# Fitting an antibody to a charged helix and loop

This site mixes lysines and glutamates with a few nonpolar side chains, so a binder must satisfy neighbouring opposite charges while finding something to pack against. The target was a CopZ zinc binding domain-containing protein from Bacillales, and the binder was an antibody Fv. Every structure and outcome here came from a prediction model, not an experiment.

Target: MKIITLKSMLKPSVLDSLNPSLTHYFYSTKDCDVVYFDTEKKLYLKSEVKVSVHQKDDSSTVPVCYCFSWTKEKIKKYEEQELSPKPLEHIRVNVKADRCGCEVNNPQGSCCMGYVTKYIKSF

Starting Fv: VH: EVQLLQSGAELVRPGALVKLSCKASGFSFLILVIHWVKQRPEQGLEWFGWINLKTGRTIYDPKFQGKASITADTSSNTAYLQLSSLTSEDTAVYYCAGRGPFTMDTEYWGQGTSVTVSS VL: DVLMTQTPLSLPVSLGDQASISCRSSQSLTDSSGDSFLEWYLQKPGQSPKLLIYKGSNRASGVPDRFSGSGSGTDFTLKISRVEAEDLGVYYCFQIWEDPLTFGGGTKLEIK

Predicted starting complex, target first:
Amino acid sequence: MKIITLKSMLKPSVLDSLNPSLTHYFYSTKDCDVVYFDTEKKLYLKSEVKVSVHQKDDSSTVPVCYCFSWTKEKIKKYEEQELSPKPLEHIRVNVKADRCGCEVNNPQGSCCMGYVTKYIKSF
Amino acid sequence: EVQLLQSGAELVRPGALVKLSCKASGFSFLILVIHWVKQRPEQGLEWFGWINLKTGRTIYDPKFQGKASITADTSSNTAYLQLSSLTSEDTAVYYCAGRGPFTMDTEYWGQGTSVTVSS
Amino acid sequence: DVLMTQTPLSLPVSLGDQASISCRSSQSLTDSSGDSFLEWYLQKPGQSPKLLIYKGSNRASGVPDRFSGSGSGTDFTLKISRVEAEDLGVYYCFQIWEDPLTFGGGTKLEIK
């Protein structure tokens, strides 16, 4: 993971314990409160992250695309009611326009399109 | 650029049937869903249905189900509105309005088609 | 169905005045993320309606910044900071929260 993601996502009260010279990893396992860990086994819990982490929280109101504010609830509404824009097309055109800031907005620090695609296909 | 071009005015008798068209021209891929809106003389706007031009999926206001039939020809990017069993209540201007799949900030309107039902 | 109530029905103004139009819905139009499924339209005399505001407060493409939308939940307001002659016509609010989609009854903006 890039260190800018941790600096952006961790609560200010936790930053003074961050070692930016170490490698950090995102821990996606749903049944565990650990969100990040470093190569020296320091853990960062979901309570220490500024935003809800959708891999740890099944609520339909948590963003699955943080850059463009798409929640499961909103994606489902737009798809079922044929609202404009289509969620994936909206994400795609904004990514092509270089408006995405996944590294500083998404706790995982990566693109949301894969997850959003899978979620829409599950309908 | 994109335009929605609607068919010409209709003067019809009660009980007749009329079929109106709304064609997306120019960059027609910018329009995915067409809405139909009715406006009776000196009255407000009334939405009564939409169609996805790609899939043909439709939803109607229940008040217009049975009166209106909304269809599309995906090869020509044209939506159709068929009105049956016409009465004086159907005398109105009928608008089509379109939105695309990509952005939130733009909507295209046809010029409207006047339908007059004369007893 | 979501009932949309606009006030006033008629709004006489002088050019250059501020105008304010209210729209109330029978149920909340705002989701958990704070997005409002409420739009504002202007229909000028003899013309098709034109989208002014989407999501309660965002100006549509090409709409001047003298138009502003505000509100959430069940109460929404459209404001015009300095009315110009081109702003005259009938204003509608429109909910896209649930089918059937519904317009407000309209507000006619006219010169005193």
């Amino acid at each position: 993971m890039k260190i800018i993601t941790l600096k952006s996502m961790l609560k200010p009260s936790v930053l003074d314990s961050l070692n930016p010279s170490l490698t950090h990893y995102f821990y996606s396992t749903k049944d565990c409160d650990v969100v990040y860990f470093d190569t020296e086994k320091k853990l960062y819990l979901k309570s220490e992250v500024k935003v809800s982490v959708h891999q740890k929280d099944d609520s339909s109101t948590v963003p699955v695309c943080y850059c463009f504010s798409w929640t499961k609830e909103k994606i489902k509404k737009y798809e079922e009611q044929e609202l404009s824009p289509k969620p994936l097309e909206h994400i795609r055109v904004n990514v092509k326009a270089d408006r995405c800031g996944c590294e500083v907005n998404n706790p995982q620090g990566s693109c949301c399109m894969g997850y959003v695609t899978k979620y829409i296909k599950s309908f | 650029e994109v335009q929605l071009l609607q068919s010409g005015a209709e003067l019809v008798r009660p009980g007749a049937l009329v079929k109106l068209s709304c064609k997306a021209s120019g960059f027609s891929f910018l329009i995915l869903v067409i809405h139909w809106v009715k406006q009776r003389p000196e009255q407000g706007l009334e939405w009564f249905g939409w169609i996805n031009l790609k899939t043909g999926r439709t939803i109607y206001d229940p008040k217009f189900q049975g009166k209106a039939s909304i269809t599309a020809d995906t090869s020509s990017n044209t939506a159709y509105l068929q009105l049956s069993s016409l009465t004086s209540e159907d005398t109105a201007v009928y608008y089509c309005a379109g939105r695309g799949p990509f952005t939130m900030d733009t909507e295209y309107w046809g010029q409207g088609t006047s339908v007059t039902v004369s007893s | 169905d979501v009932l949309m109530t606009q006030t006033p029905l008629s709004l006489p103004v002088s050019l250059g005045d501020q105008a304010s139009i209210s729209c109330r819905s029978s149920q909340s139009l705002t989701d958990s993320s704070g997005d409002s499924f409420l739009e504002w339209y202007l229909q000028k005399p003899g013309q098709s309606p034109k989208l002014l505001i989407y999501k309660g407060s965002n100006r549509a493409s090409g709409v001047p910044d003298r138009f502003s939308g505000s509100g959430s939940g069940t109460d929404f307001t459209l404001k015009i900071s300095r009315v110009e002659a081109e702003d005259l016509g009938v204003y509608y609010c429109f909910q896209i929260w649930e089918d059937p989609l519904t317009f407000g009854g309209g507000t006619k903006l006219e010169i005193k």

Numbering is sequential along each chain. Binder residues are marked heavy or light, and all others are the target's. The reference is the best design so far.

## 1. Light 37

Changing light Phe37 to Tyr gave a predicted gain and set a new reference. Both rings, in CDR-L1, lay against Lys77, Tyr78 and Leu83, while light Ser33 lost its hydrogen bond to Lys74. A hydroxyl may suit these partly polar surroundings, but the contacts did not explain the gain.

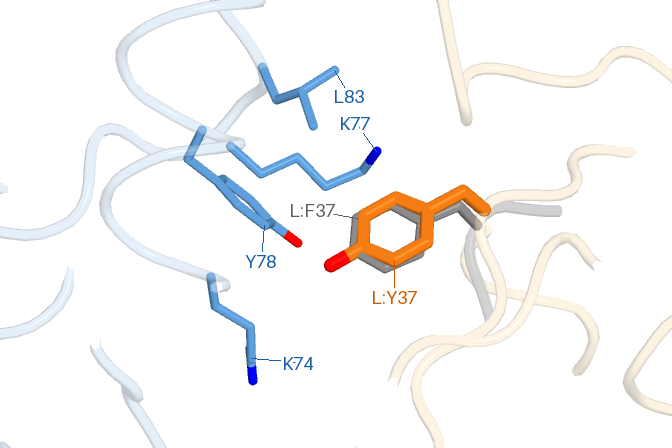
Light Phe37 (gray) to Tyr (orange), with target Lys74, Lys77, Tyr78 and Leu83 in blue. Each close-up shows one of several predicted models, with close polar atoms joined by dashes; the text counts only contacts that most of the models share.

## 2. Heavy 50 and 102, light 97 and 99

Heavy Trp50 to His, heavy Phe102 to His, light Trp97 to Gln and light Asp99 to Thr made binding less likely, by the model. The three aromatic replacements gave up packing on Gln81, Glu89 and Lys77, respectively. Heavy His50 and light Thr99 formed hydrogen bonds to Gln81, which apparently could not compensate.

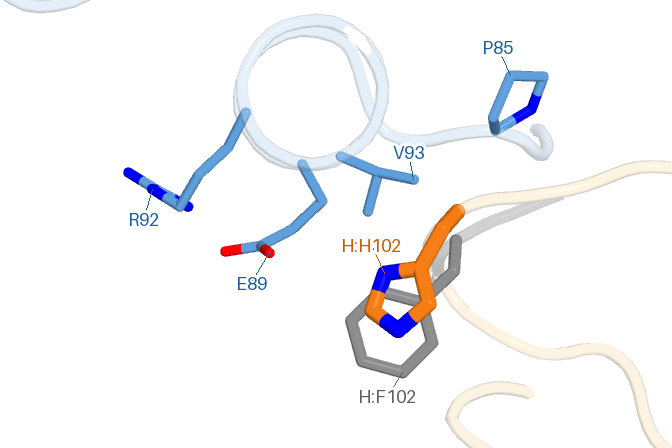
Heavy Phe102 to His, near Glu89 and Val93.

## 3. Heavy 101

Heavy Pro101 to Phe was a predicted loss. This CDR-H3 position kept its backbone hydrogen bond and packing with Lys86, so the larger ring found no new partner. Proline's rigidity may have helped in this version of the loop.

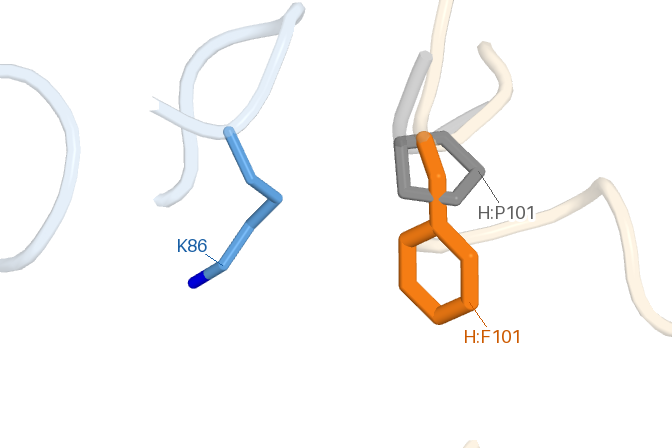
Heavy Pro101 to Phe, beside Lys86.

## 4. Heavy 52, 100 and 102, light 32

Heavy Asn52 to Asp, heavy Gly100 to Met, heavy Phe102 to Tyr and light Ser32 to Ile brought a large predicted loss. The model could not place this variant reliably. In the reference, heavy Asn52 hydrogen-bonded to Glu82 and light Ser32 to Glu73. An acid and a hydrocarbon would plausibly be poor partners for those glutamates.

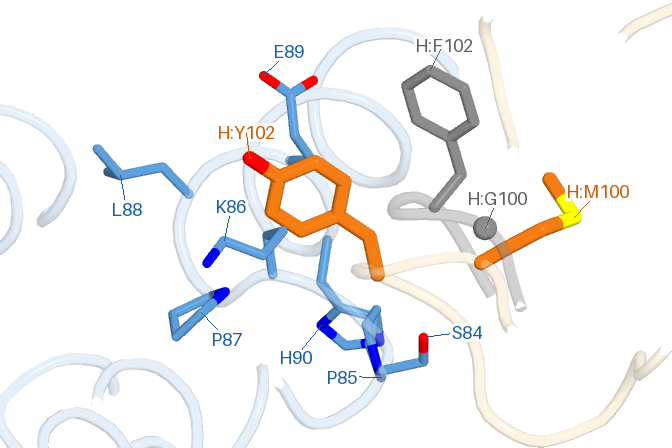
Heavy Phe102 to Tyr and Gly100 to Met, overlaid on the reference pose near Ser84 and Glu89.

## 5. Heavy 50, light 33, 37 and 97

With heavy Trp50 to Asn, light Ser33 to Tyr, light Tyr37 to Glu and light Trp97 to Leu, modelled binding became far less likely. No dependable pose emerged. The set removed aromatics that had covered Lys77, Tyr78 and Gln81 through Leu83, a possible cause.

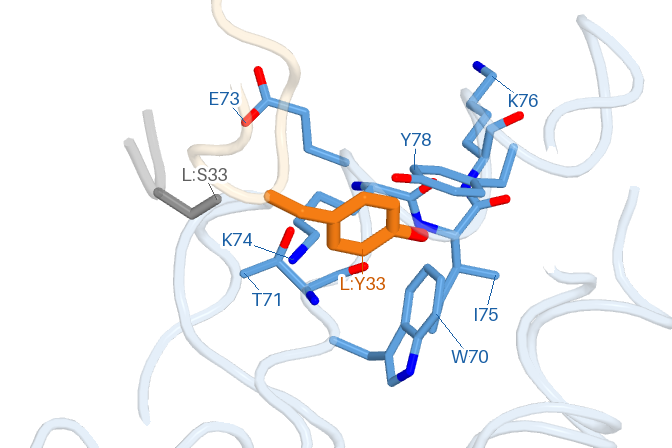
Light Ser33 to Tyr, overlaid on the reference pose near Glu73 and Lys74.

## 6. Heavy 101

Heavy Pro101 to Arg lowered the predicted likelihood of binding. Arginine formed a salt bridge with Glu89 and a backbone hydrogen bond to Ser84, but gave up proline's hold on Lys86. Heavy Leu32, Arg99 and Phe102 also lost packing, so the charge pair seemingly cost more than it returned.

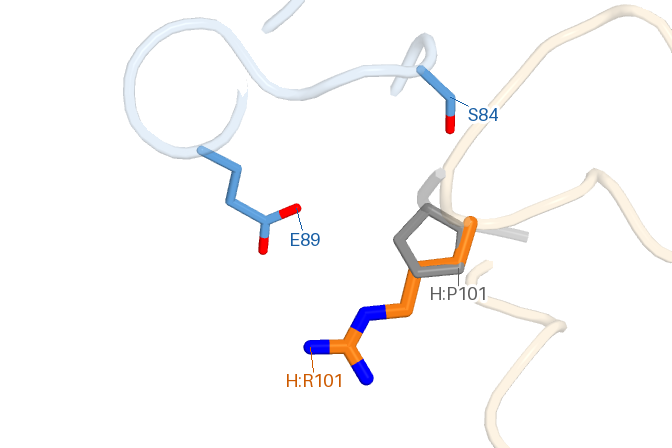
Heavy Pro101 to Arg near Ser84 and Glu89, with the old binder overlaid on the new pose.

## 7. Heavy 101 and 102, light 31 and 55

Combining heavy Pro101 to Phe, heavy Phe102 to Ile, light Asp31 to Leu and light Lys55 to Ala produced a predicted loss. Light Leu31 gained packing along Glu73, Lys74 and Lys77. However, heavy Ile102 only grazed Pro85, whereas the ring had rested on Glu89 and Val93, and light Ala55 made no lasting contact.

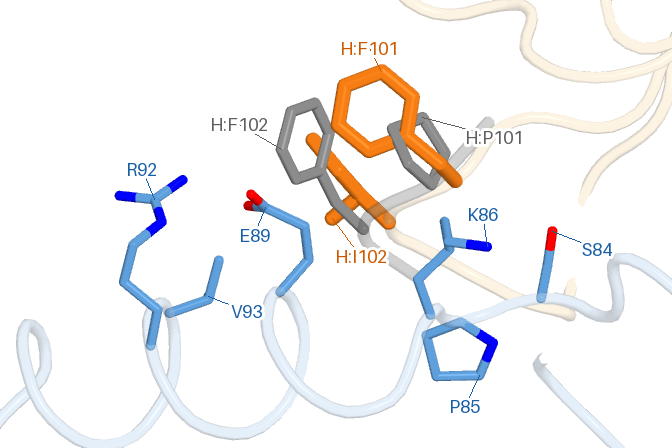
Heavy Pro101 to Phe and Phe102 to Ile, near Pro85, Lys86, Glu89 and Val93.

## 8. Heavy 57 and 102, light 32 and 37

Heavy Arg57 to Gln, heavy Phe102 to Val, light Ser32 to Thr and light Tyr37 to Trp left the Fv much less likely to bind, by the model. Its pose was uncertain. Glutamine could not have kept heavy Arg57's salt bridge to Glu82, though the other changes may also have mattered.

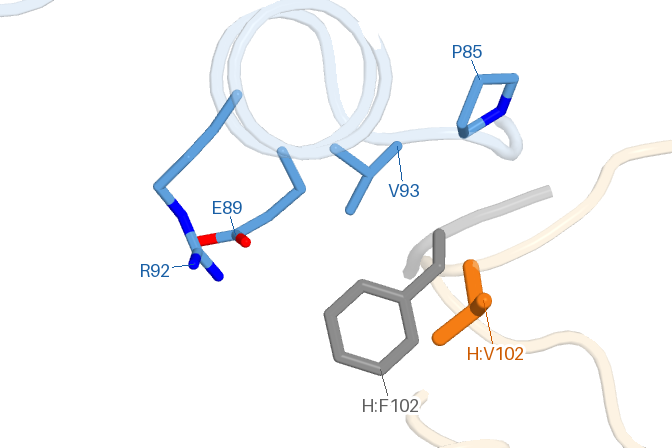
Heavy Phe102 to Val, overlaid on the reference pose near Glu89 and Val93.

## 9. Heavy 29 and 101, light 98 and 99

Heavy Phe29 to Ser, heavy Pro101 to Arg, light Glu98 to Ser and light Asp99 to Leu yielded a predicted gain, and all entered the reference. None of the new residues touched the target firmly. Elsewhere, heavy Leu32 and Val33 settled against Glu82, and heavy Arg57 against Glu80, while some packing on Leu83 through Pro85 disappeared. Because heavy Pro101 to Arg had lost on its own, the gain presumably depended on its companions, perhaps through reduced negative charge near a glutamate-rich stretch.

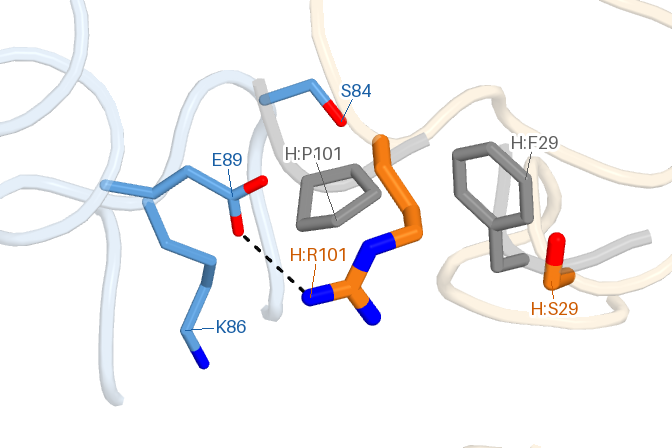
Heavy Pro101 to Arg and Phe29 to Ser, shown with Ser84, Lys86 and Glu89.

## 10. Light 31

Light Asp31 to Asn caused a large predicted loss. The aspartate had only brushed Glu73 and Lys74, yet the variant had no reliable pose. Since asparagine is similar in size, the charge probably mattered, possibly by attracting Lys74.

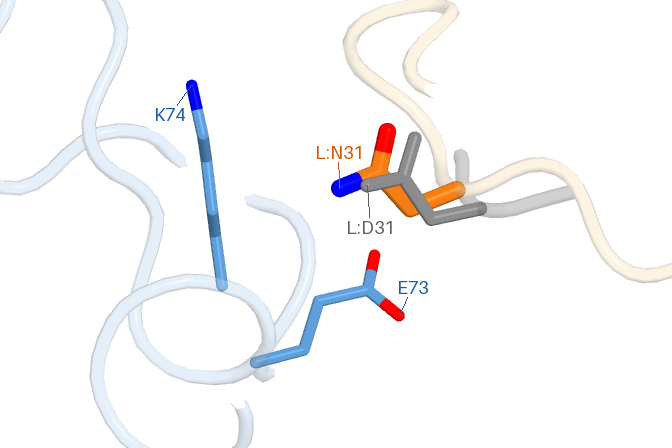
Light Asp31 to Asn, beside Glu73 and Lys74.

## 11. Heavy 103, light 33, 96 and 98

Heavy Thr103 to Leu, light Ser33 to Gly, light Ile96 to Met and light Ser98 to Arg sharply reduced the modelled chance of binding. Light Met96 lacked the earlier backbone hydrogen bond to Gln81, and light Arg98 put a positive charge near Lys77, suggesting repulsion.

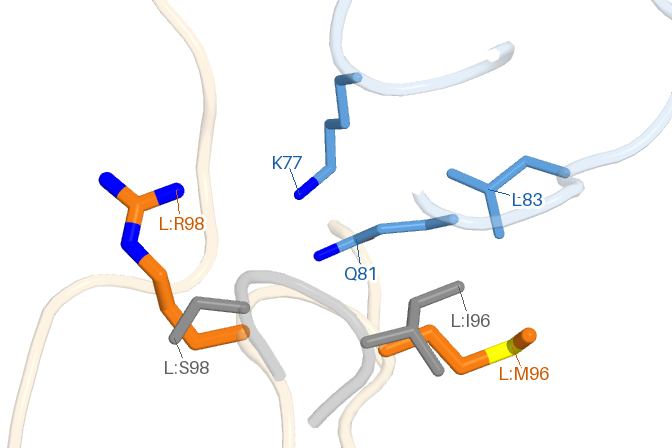
Light Ile96 to Met and Ser98 to Arg, near Lys77, Gln81 and Leu83.

## 12. Heavy 33, 100 and 103, light 33

Heavy Val33 to Thr, heavy Gly100 to Leu, heavy Thr103 to Tyr and light Ser33 to Thr came out as a predicted loss. The changed heavy positions kept their contacts, and light Thr33 added a hydrogen bond to Lys74. Heavy Leu32 left Lys86, and heavy Met104 traded Tyr78 for Ser84 and Pro85. These shifts offered no clear explanation.

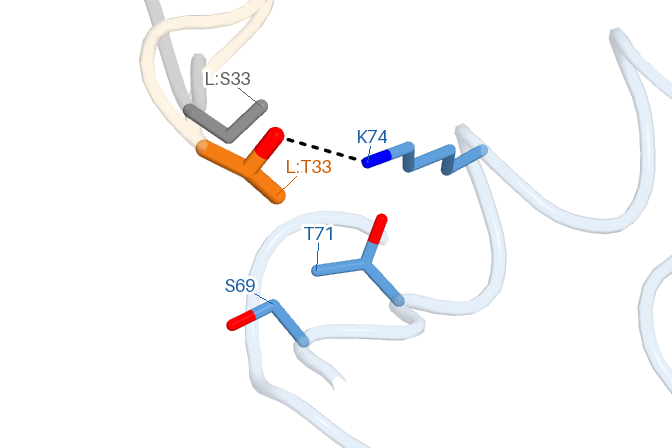
Light Ser33 to Thr, near Ser69, Thr71 and Lys74.

## 13. Heavy 32, 52 and 57, light 32

After heavy Leu32 to Ile, heavy Asn52 to Asp, heavy Arg57 to Pro and light Ser32 to Thr, the model found binding far less likely. It gave no trustworthy pose. All three heavy positions had contacted Glu82, and removing a positive charge while adding a negative one probably made that niche unsuitable for glutamate.

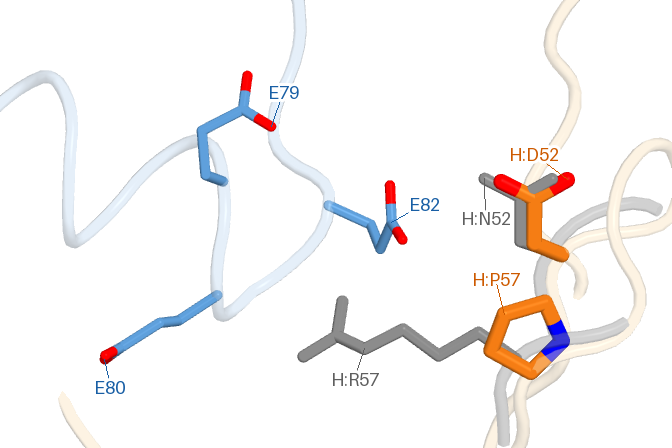
Heavy Arg57 to Pro and Asn52 to Asp, overlaid on the reference pose near Glu79, Glu80 and Glu82.

## 14. Heavy 33, 100 and 107, light 101

Heavy Val33 to Thr, heavy Gly100 to Asp, heavy Glu107 to Val and light Leu101 to Asn made binding more likely, by the model, and were carried forward. Light Asn101 hydrogen-bonded to Gln81, which leucine had not engaged, while light Ile96 lost its bond there. Heavy Thr33 and Asp100 preserved the contacts with Glu82 and Ser84, and heavy Val107 stayed off the target. Light Asp31 gained a salt bridge to Lys74, despite sitting near Glu73. The new polar contacts may have helped, but no change was tested alone.

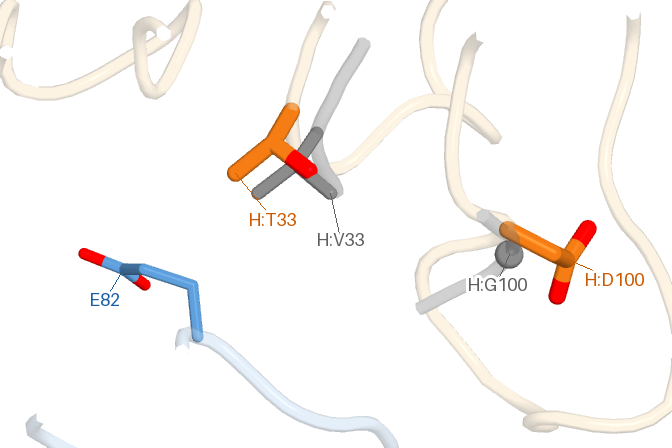
Heavy Val33 to Thr and Gly100 to Asp, shown with Glu82.

## 15. Heavy 50, 101 and 103, light 37

Heavy Trp50 to Tyr, heavy Arg101 to Ile, heavy Thr103 to Asn and light Tyr37 to Trp led to a steep predicted loss. The complex could not be modelled with confidence. Isoleucine ruled out the salt bridge that heavy Arg101 by then made with Glu89, and the aromatic swaps may have disturbed packing on Lys77 and Glu80 through Leu83.

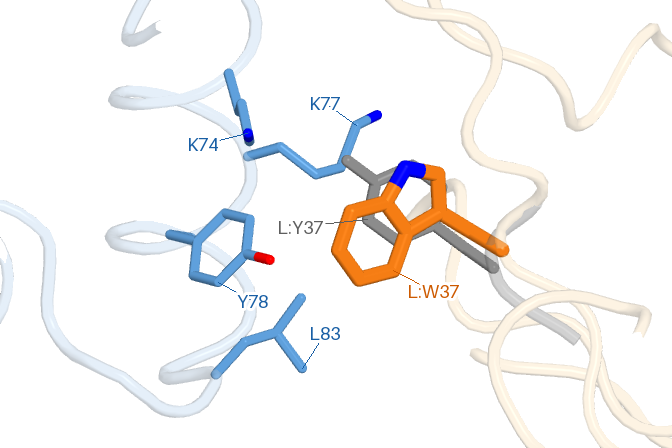
Light Tyr37 to Trp, near Lys77, Tyr78 and Leu83.

## What the predictions favor

The best design came from trial 14 and included the changes from trials 1 and 9. By the model, it was far more likely to bind than the start, with a confidently predicted interface.

Final Fv: VH: EVQLLQSGAELVRPGALVKLSCKASGFSSLILTIHWVKQRPEQGLEWFGWINLKTGRTIYDPKFQGKASITADTSSNTAYLQLSSLTSEDTAVYYCAGRDRFTMDTVYWGQGTSVTVSS VL: DVLMTQTPLSLPVSLGDQASISCRSSQSLTDSSGDSYLEWYLQKPGQSPKLLIYKGSNRASGVPDRFSGSGSGTDFTLKISRVEAEDLGVYYCFQIWSLPNTFGGGTKLEIK

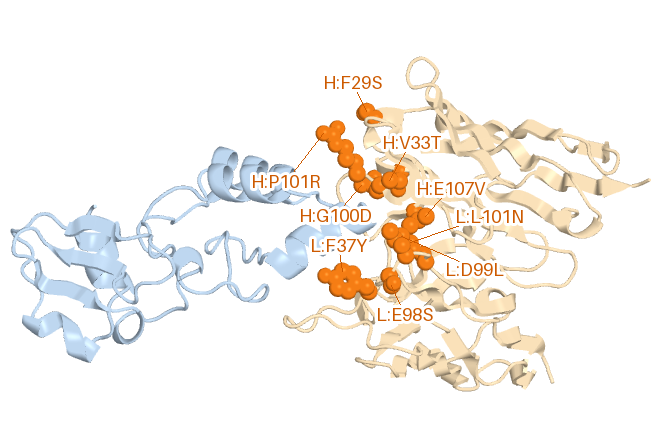
The final complex, with the target pale blue, the binder pale orange and side chains that differ from the start as orange spheres.

Around Glu82, the predictions favor a positive charge and a neutral hydrogen-bond donor, heavy Arg57 and Asn52, backed by the broad ring of heavy Trp50. Lys74 calls for the opposite charge, supplied by light Asp31 and Asp35, while the small hydroxyl side chain of light Ser32 serves Glu73.

Between these charged patches, light Tyr37 and Trp97 provide aromatic cover for Lys77, and light Asn101 offers Gln81 a polar partner. CDR-H3 holds Ser84 through its backbone and reaches Glu89 with heavy Arg101, a residue favored only alongside other changes.

The clearest evidence, from single changes, supports Tyr over Phe at light 37 and Asp over Asn at light 31. More tentatively, the grouped changes argue against replacing the central aromatics, removing heavy Arg57, putting an acid at heavy 52 or adding positive charge beside Lys77.